Designing a minibinder against 2-keto-3-deoxy-L-fuconate dehydrogenase

The target is 2-keto-3-deoxy-L-fuconate dehydrogenase from Actinomycetes.

Target sequence: MPHTPTPPSPELAGLAAVVTGGASGIGLATARLLARRGARVAVLDLAPDAVPATDLEALLPVGCDVTDDASVRAGLDRAVDLLGGLDILVNNAGVGAQGTVADNDDAEWHRVLDVNVLGIVRTTRAALPHLRASRHAAVVNTCSVAATAGLPRRALYSASKGAVQSLTLAMAADHIREGIRVNCVNPGTADPP

Starting binder sequence: GKYSFSFNITFNGVNADEETYEKAKKIYAIMLKAMVKDEELTEEDLELIASLIIDIIIGPRRN

Predicted starting complex, target first:
Amino acid sequence: MPHTPTPPSPELAGLAAVVTGGASGIGLATARLLARRGARVAVLDLAPDAVPATDLEALLPVGCDVTDDASVRAGLDRAVDLLGGLDILVNNAGVGAQGTVADNDDAEWHRVLDVNVLGIVRTTRAALPHLRASRHAAVVNTCSVAATAGLPRRALYSASKGAVQSLTLAMAADHIREGIRVNCVNPGTADPP
Amino acid sequence: GKYSFSFNITFNGVNADEETYEKAKKIYAIMLKAMVKDEELTEEDLELIASLIIDIIIGPRRN
């Protein structure tokens, strides 16, 4: 019989994580993996009930609308209460947009920028006091290949993700000396058609 | 016609190790294909992206 050694402690044991847009797609996959690696994970989402029932042992869903500053403050407070602190923030909430500059009207431009860019601002602003108390503080913003590649019919989406990329650089510069690392990842879109 | 792109990933203030960088390049290609063809990401794609996010959170090596 092979002898199974005692597994090492999970890499993220003792750490608390918040994932926005965590009830589906990249956010849910990230939340699941964080939990498998030992983190306590709260999922902030507009549709927290979309978290699969099989994930509720590991993931703590919290309702949160990133376009609403009061909702974000309440959601972050709730998450921190449930988790006992905050070490990791994954800013993943976002919406897609298709069309050329001739197609998307101003209301759609405002909505997409409000979710994809200002949503990161609101959640990070609410999280900063708690991240400052962490010895392991990390922020990851989901960007997109659309930030750097010229893709047809992606003008609005690309503008929003280009802004996310630039915002990430500024956030990293602002917070590095207080021990908060800020980075982005450039995935493609995971939104529905 | 035709667009060209260059692929650069820079983690702010910290260079990615080679393994993380190669994973990021693979993910970028997967995402570009999906967006160009208007295709959904597979579960395997989502898990690979999640693994990159975790790598970024952990970091390649401390300073």

Every structure and every effect on binding described here is a computer prediction, not a measurement.

What does L32->D + A50->G + I54->M do to the starting binder? The modelled interface deteriorates sharply, leaving no reliable pose. In the binder's second helix, A50 originally rests against target A29, T30 and L33, and I54 against target L33 and L34. Glycine may loosen that helix, while aspartate in the first helix brings a charge near nonpolar target V145 and L151. Any of the three could be responsible, and the start remains the working design.

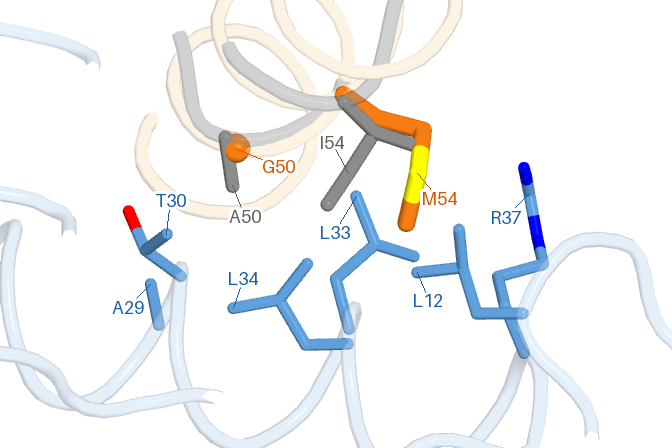
I54->M and A50->G near target A29, T30, L33 and L34, with old side chains gray, new ones orange and target residues blue. Each close-up shows one of several predicted models, with close polar atoms joined by dashes; a bond that most other predictions lack is treated as absent in the text.

How does V36->Y + L46->F fare? Predicted affinity is essentially unchanged. Tyrosine reaches target P152, and phenylalanine covers target G25 and I26 just as leucine did. Binder D38 gains a salt bridge to target R154, but binder F11 leaves target N183. The larger side chains bring no net benefit and are not kept.

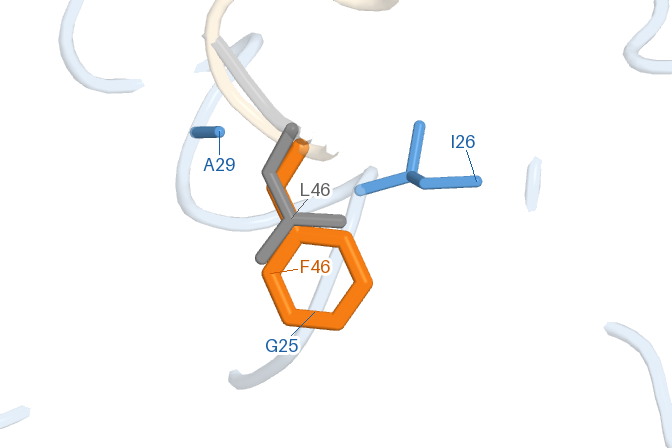
L46->F beside target G25, I26 and A29.

What follows from G1->R + S6->D + D38->N? This mutant outperforms the start in silico and becomes the working design. The new N-terminal arginine forms a salt bridge with target D191, and D6, in the binder's strand, grazes target G188. N38 keeps the hydrogen bond to target Q98, which needs no charge. The salt bridge is a possible explanation, but it is not tested alone.

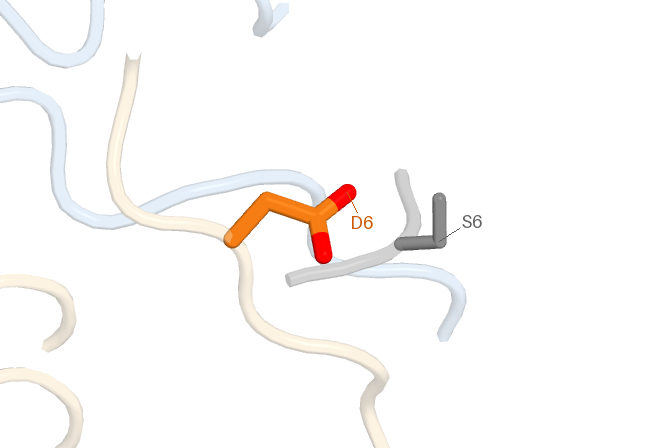
S6->D, with the old binder laid onto the new pose and no target residue close enough to draw.

And L46->K + G59->A? Predicted affinity increases, and both substitutions are carried forward. Lysine's long hydrocarbon stem lies on target G25 and I26 as leucine did, and position 59 still only brushes target R181. The differences appear elsewhere, as a few packing contacts go and a binder loop engages further: F11 meets target P187, N12 hydrogen-bonds to target N183, and V14 meets target R181. That loop may account for the gain.

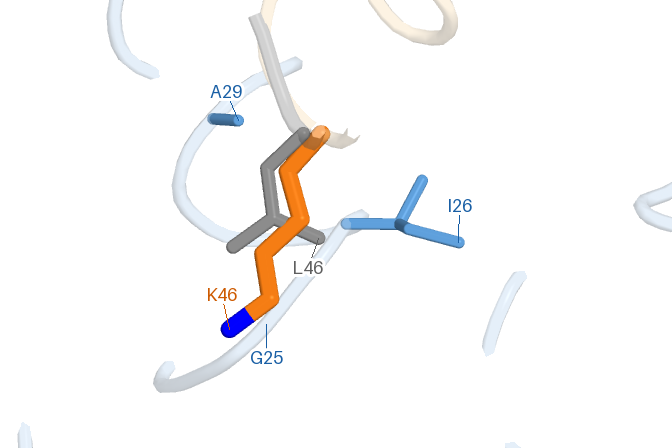
L46->K next to target G25, I26 and A29.

What happens with V36->N + I56->M + A59->F? The modelled interaction gets much weaker and the pose shifts. In the second helix, methionine keeps the backbone hydrogen bond to target R181 but loses isoleucine's packing on target N183. N36 and F59 hardly reach the target. Binder N12 loses hydrogen bonds to target V182 and N183, suggesting that the loop has been dislodged.

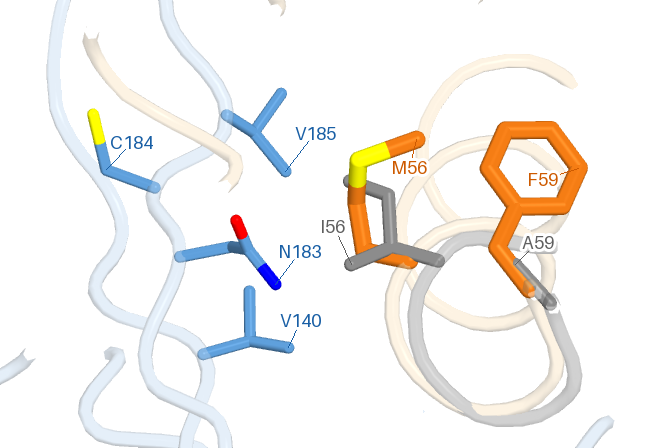
I56->M and A59->F, shown with target V140, N183, C184 and V185.

How does I9->M + N12->V + I49->L compare? It ranks worse than the working design. M9 still lies on target P187, and L49 adds target V185 to its contact with target I26. Valine at loop position 12 keeps the packing on target A172 and the backbone hydrogen bond to target N183, but the other bonds to target V182 and N183 vanish. The missing amide is a plausible cause.

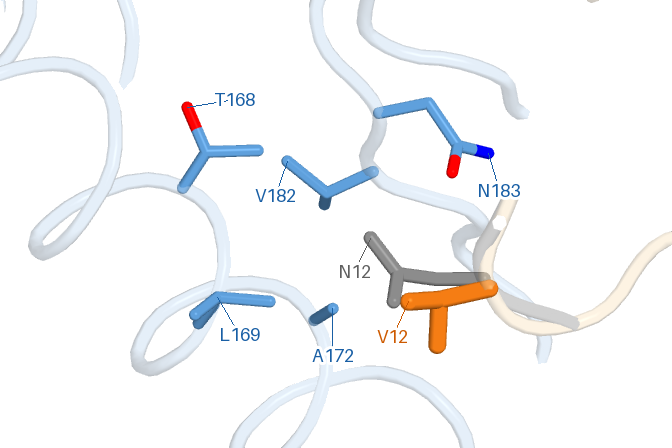
N12->V among target L169, A172, V182 and N183.

What is the effect of F11->T + I56->F? Predicted affinity decreases steeply. Threonine trades the ring's packing on target N183 and P187 for a hydrogen bond to N183, while F56 additionally reaches target V185. Binder N12 loses its bonds to target N183, and binder V14 leaves target R181. The new contacts apparently cannot make up for the loop's old ones.

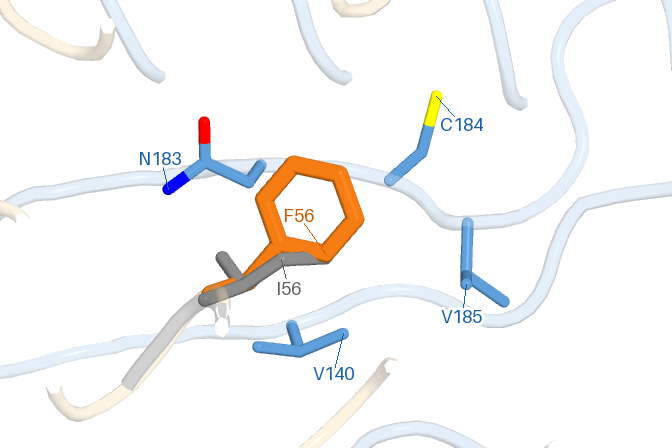
I56->F facing target V140, N183, C184 and V185.

Does R1->S + T10->M + V14->I change anything? The ranking holds about level, so the working design stays. Isoleucine sits on target R181 as valine did, and M10 gives up only a faint contact with target P187. R1 no longer has a steady partner in the working design, so its earlier salt bridge seems dispensable here.

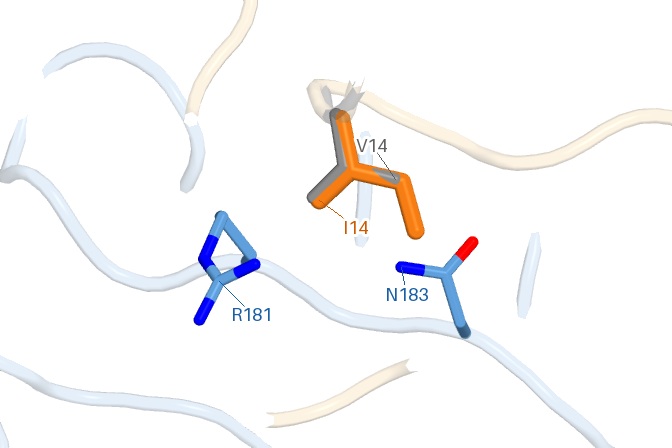
V14->I alongside target R181 and N183.

Where does F7->S + Y28->F + M35->F land? It underperforms in silico. In the first helix, F28 packs on target V145, P187 and G188 but lacks the hydroxyl to bond with target T148. F35 retains most of methionine's neighbours, yet loses target A146 and the backbone hydrogen bond to target R154. S7 drops a light touch on target T189. The lost hydrogen bonds may matter most.

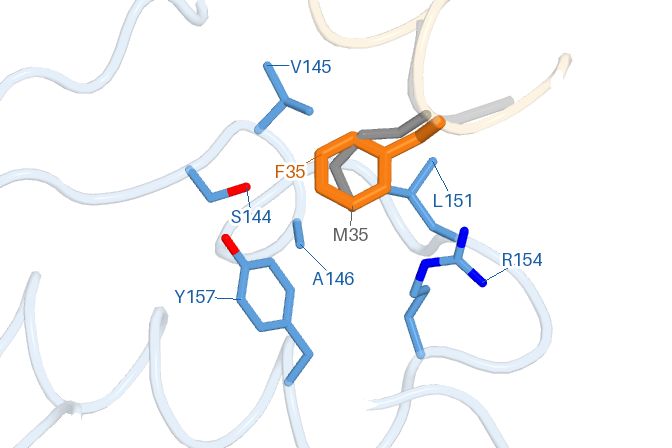
M35->F amid target V145, A146, L151, R154 and Y157.

What about F7->M + G13->L + Y28->L? The mutant ranks far worse, and no dependable pose emerges. Leucine cannot reproduce tyrosine's hydrogen bond to target T148. Binder G13, near target I176 and R181, may also allow a loop shape that leucine resists. Without a pose, these remain guesses.

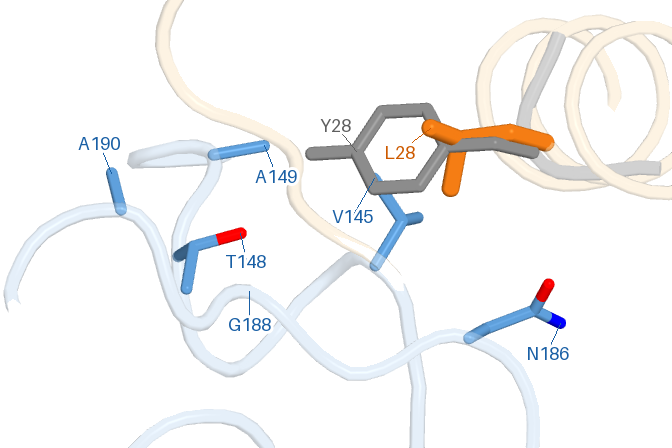
Y28->L near target V145, T148, N186 and A190.

How does the binder respond to T10->N + A59->P? The modelled interface deteriorates greatly, and the pose moves. The original residues only skim target P187 and R181, respectively, so their own contacts explain little. Proline may distort the backbone just past the second helix. Binder F11 loses both target N183 and P187, and binder N12 loses its bond to target V182.

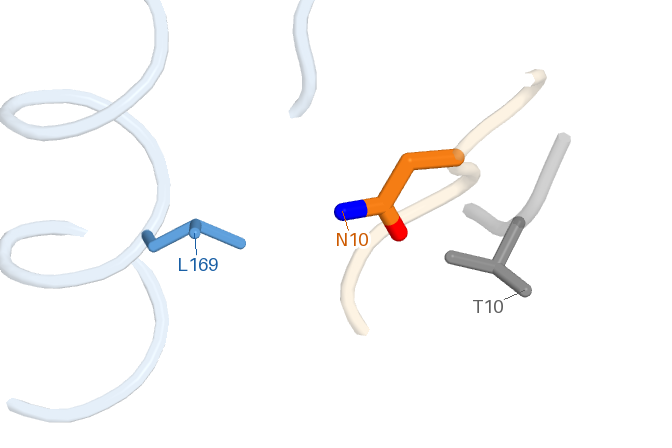
T10->N with target L169.

What comes of E40->P + R61->V? The modelled interaction is about as strong as before, and neither substitution is adopted. Loop position 40 has no steady target contact either way. Valine in the binder's tail gives up arginine's hydrogen bonds to the backbone of target A137 and G179, but still packs on target R181 without placing a like charge beside it. These effects may cancel.

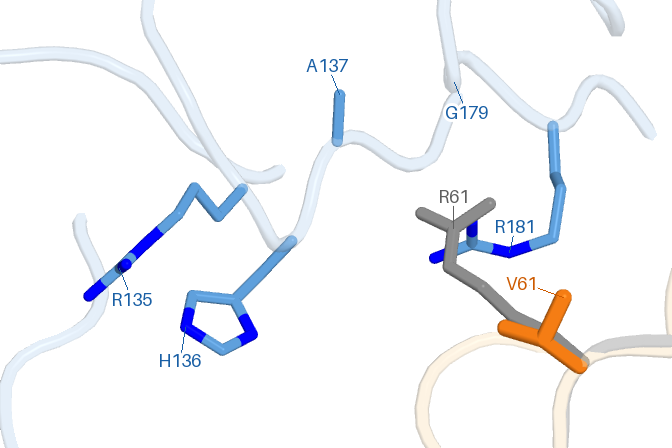
R61->V by target A137, G179 and R181.

How does Y28->L + I54->E + R61->Y perform? Predicted affinity decreases markedly. E54 gains a salt bridge to target R37 but loses target L34, and Y61 moves to target E11, L12 and H136. L28 stays on target V145 without the bond to target T148, and binder F11 loses both its partners. The new polar contacts seem a poor trade for the old fit.

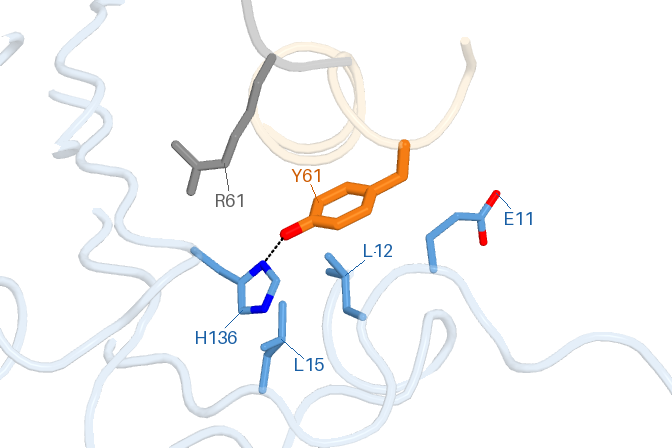
R61->Y near target E11, L12 and H136, with the old binder laid onto the new pose.

What does F5->R + F11->V + L52->V yield? The modelled interaction gets weaker. Position 5 has no steady contact before or after, and the shorter valines fall out of reach: V11 of target N183 and P187, V52 of target V185. Binder N12 also loses hydrogen bonds, hinting that the ring at 11 helps seat its neighbour.

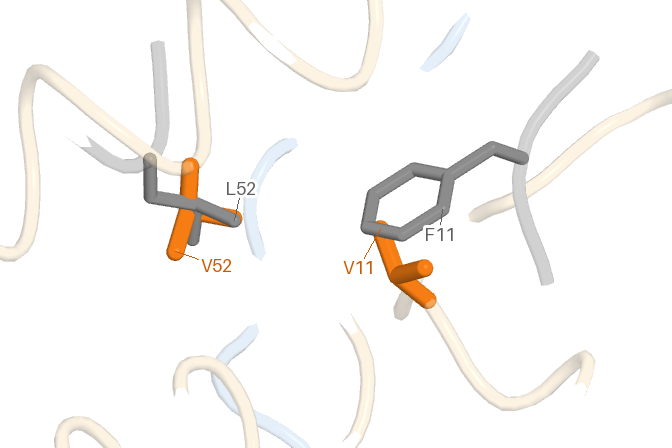
F11->V and L52->V, with the old binder laid onto the new pose and no target residue near enough to show.

How does Y28->F + I49->L + S51->N turn out? It falls far below the working design in silico. In the second helix, L49 adds target V185 and N51 settles against target L33. F28 keeps target V145 but again lacks the bond to target T148, and binder I57 leaves target A138. The recurring loss points to the tyrosine hydroxyl, although no mutant isolates it.

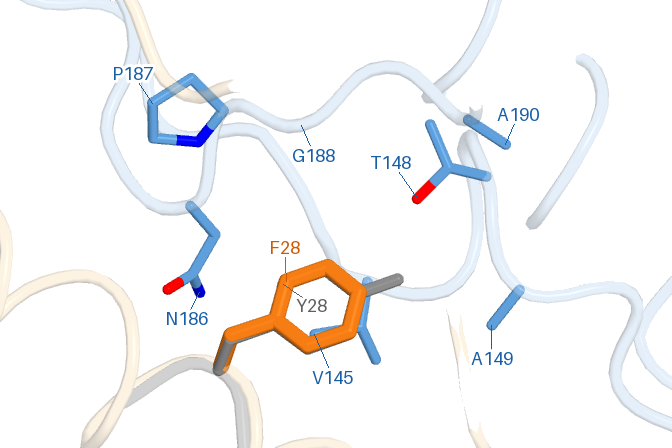
Y28->F among target V145, T148, N186 and P187.

And F11->M + L41->F + R61->E? The modelled interface deteriorates badly. F41 keeps leucine's contact with target I26, and E61 stays on target R181 while losing the bonds to target A137 and G179. M11 makes a backbone hydrogen bond to target N183 but loses the ring's packing, and binder N12 sheds hydrogen bonds again. Being nonpolar may not be enough at position 11.

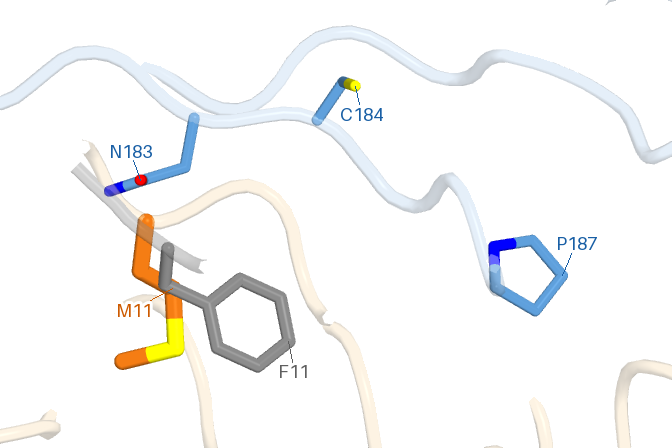
F11->M beside target N183, C184 and P187.

What results from L41->P + L52->I? Predicted affinity decreases a great deal, with a shift in pose. I52 sits more closely on target V185, but proline, in the loop between the helices, loses leucine's contact with target I26. Its rigid backbone could also reposition the helices, which would fit the distant losses at binder F11, V14 and M31.

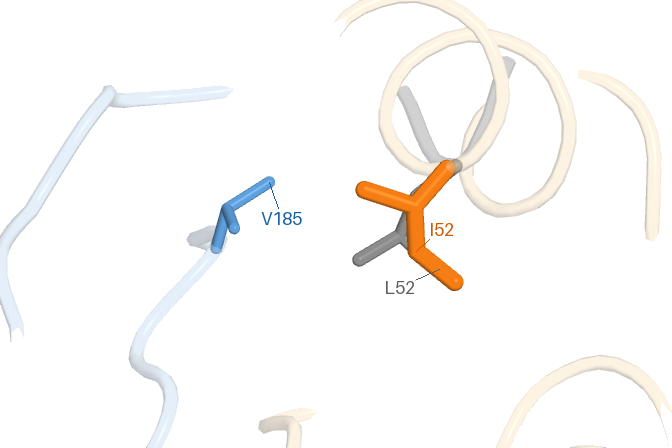
L52->I against target V185.

What does I27->V + L32->Y + I58->T do? The modelled interface improves, and this mutant becomes the working design. In the first helix, V27 only grazes the target, but Y32 exchanges leucine's contact with target V145 for a broad patch of target A149, L151, P192 and P193, a surface suited to an aromatic ring. T58, in the second helix, swaps packing on target L12 for a hydrogen bond to target E11. Both could contribute, even as binder F11 leaves target N183 and binder K46 leaves target I26.

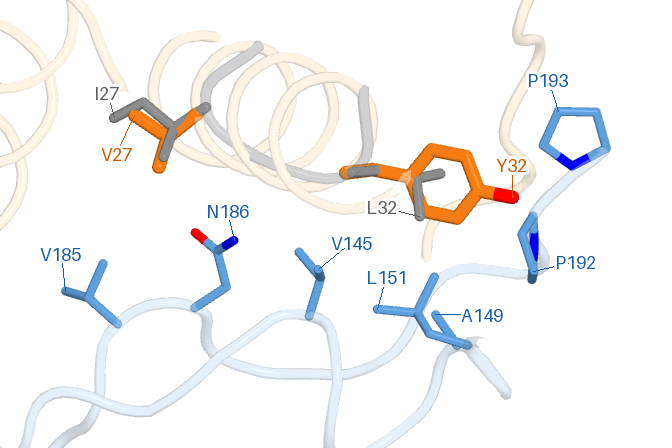
L32->Y and I27->V with target A149, L151, V185, N186, P192 and P193.

That mutant is the best overall and ranks far better than the start, with a confidently predicted interface. It carries G1->R + S6->D + I27->V + L32->Y + D38->N + L46->K + I58->T + G59->A.

Final binder sequence: RKYSFDFNITFNGVNADEETYEKAKKVYAIMYKAMVKNEELTEEDKELIASLIIDIITAPRRN

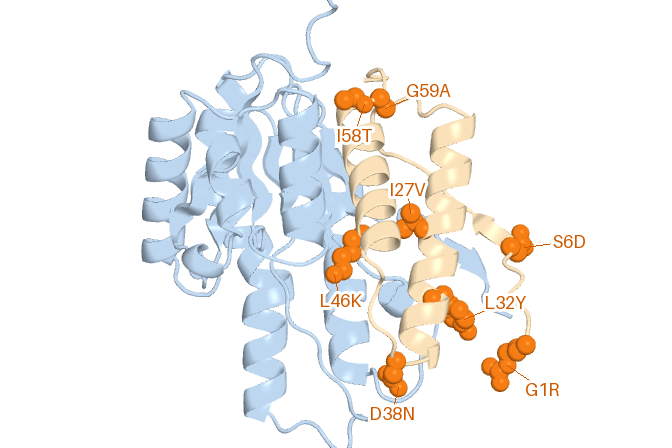
The whole final complex, with the target pale blue, the binder pale orange and side chains that differ from the start as orange spheres.

What does this target want from a binder? Since substitutions always come in groups, each preference is an inference. In the binder's first loop, the predictions favor phenylalanine at 11 against target P187 and asparagine at 12 bonding to target V182 and N183. In the first helix, they favor tyrosine at 28 for target T148, an aromatic ring at 32 for target L151, P192 and P193, and flexible methionine at 35 between target V145 and Y157. The second helix offers a nonpolar face, with A50, I53, I54, I56 and I57 covering target T30, L33, L34, I88, V140 and N183, and ends with T58 bonding to target E11. Binder positions 1, 14 and 46 appear more tolerant.

The predictions argue against replacing binder F11, N12 or Y28, putting acidic residues at 32 or 54, placing glycine at 50, and introducing proline at 41 or 59. Above all, they favor adding contacts while the hydrogen bonds of N12 and Y28 stay in place.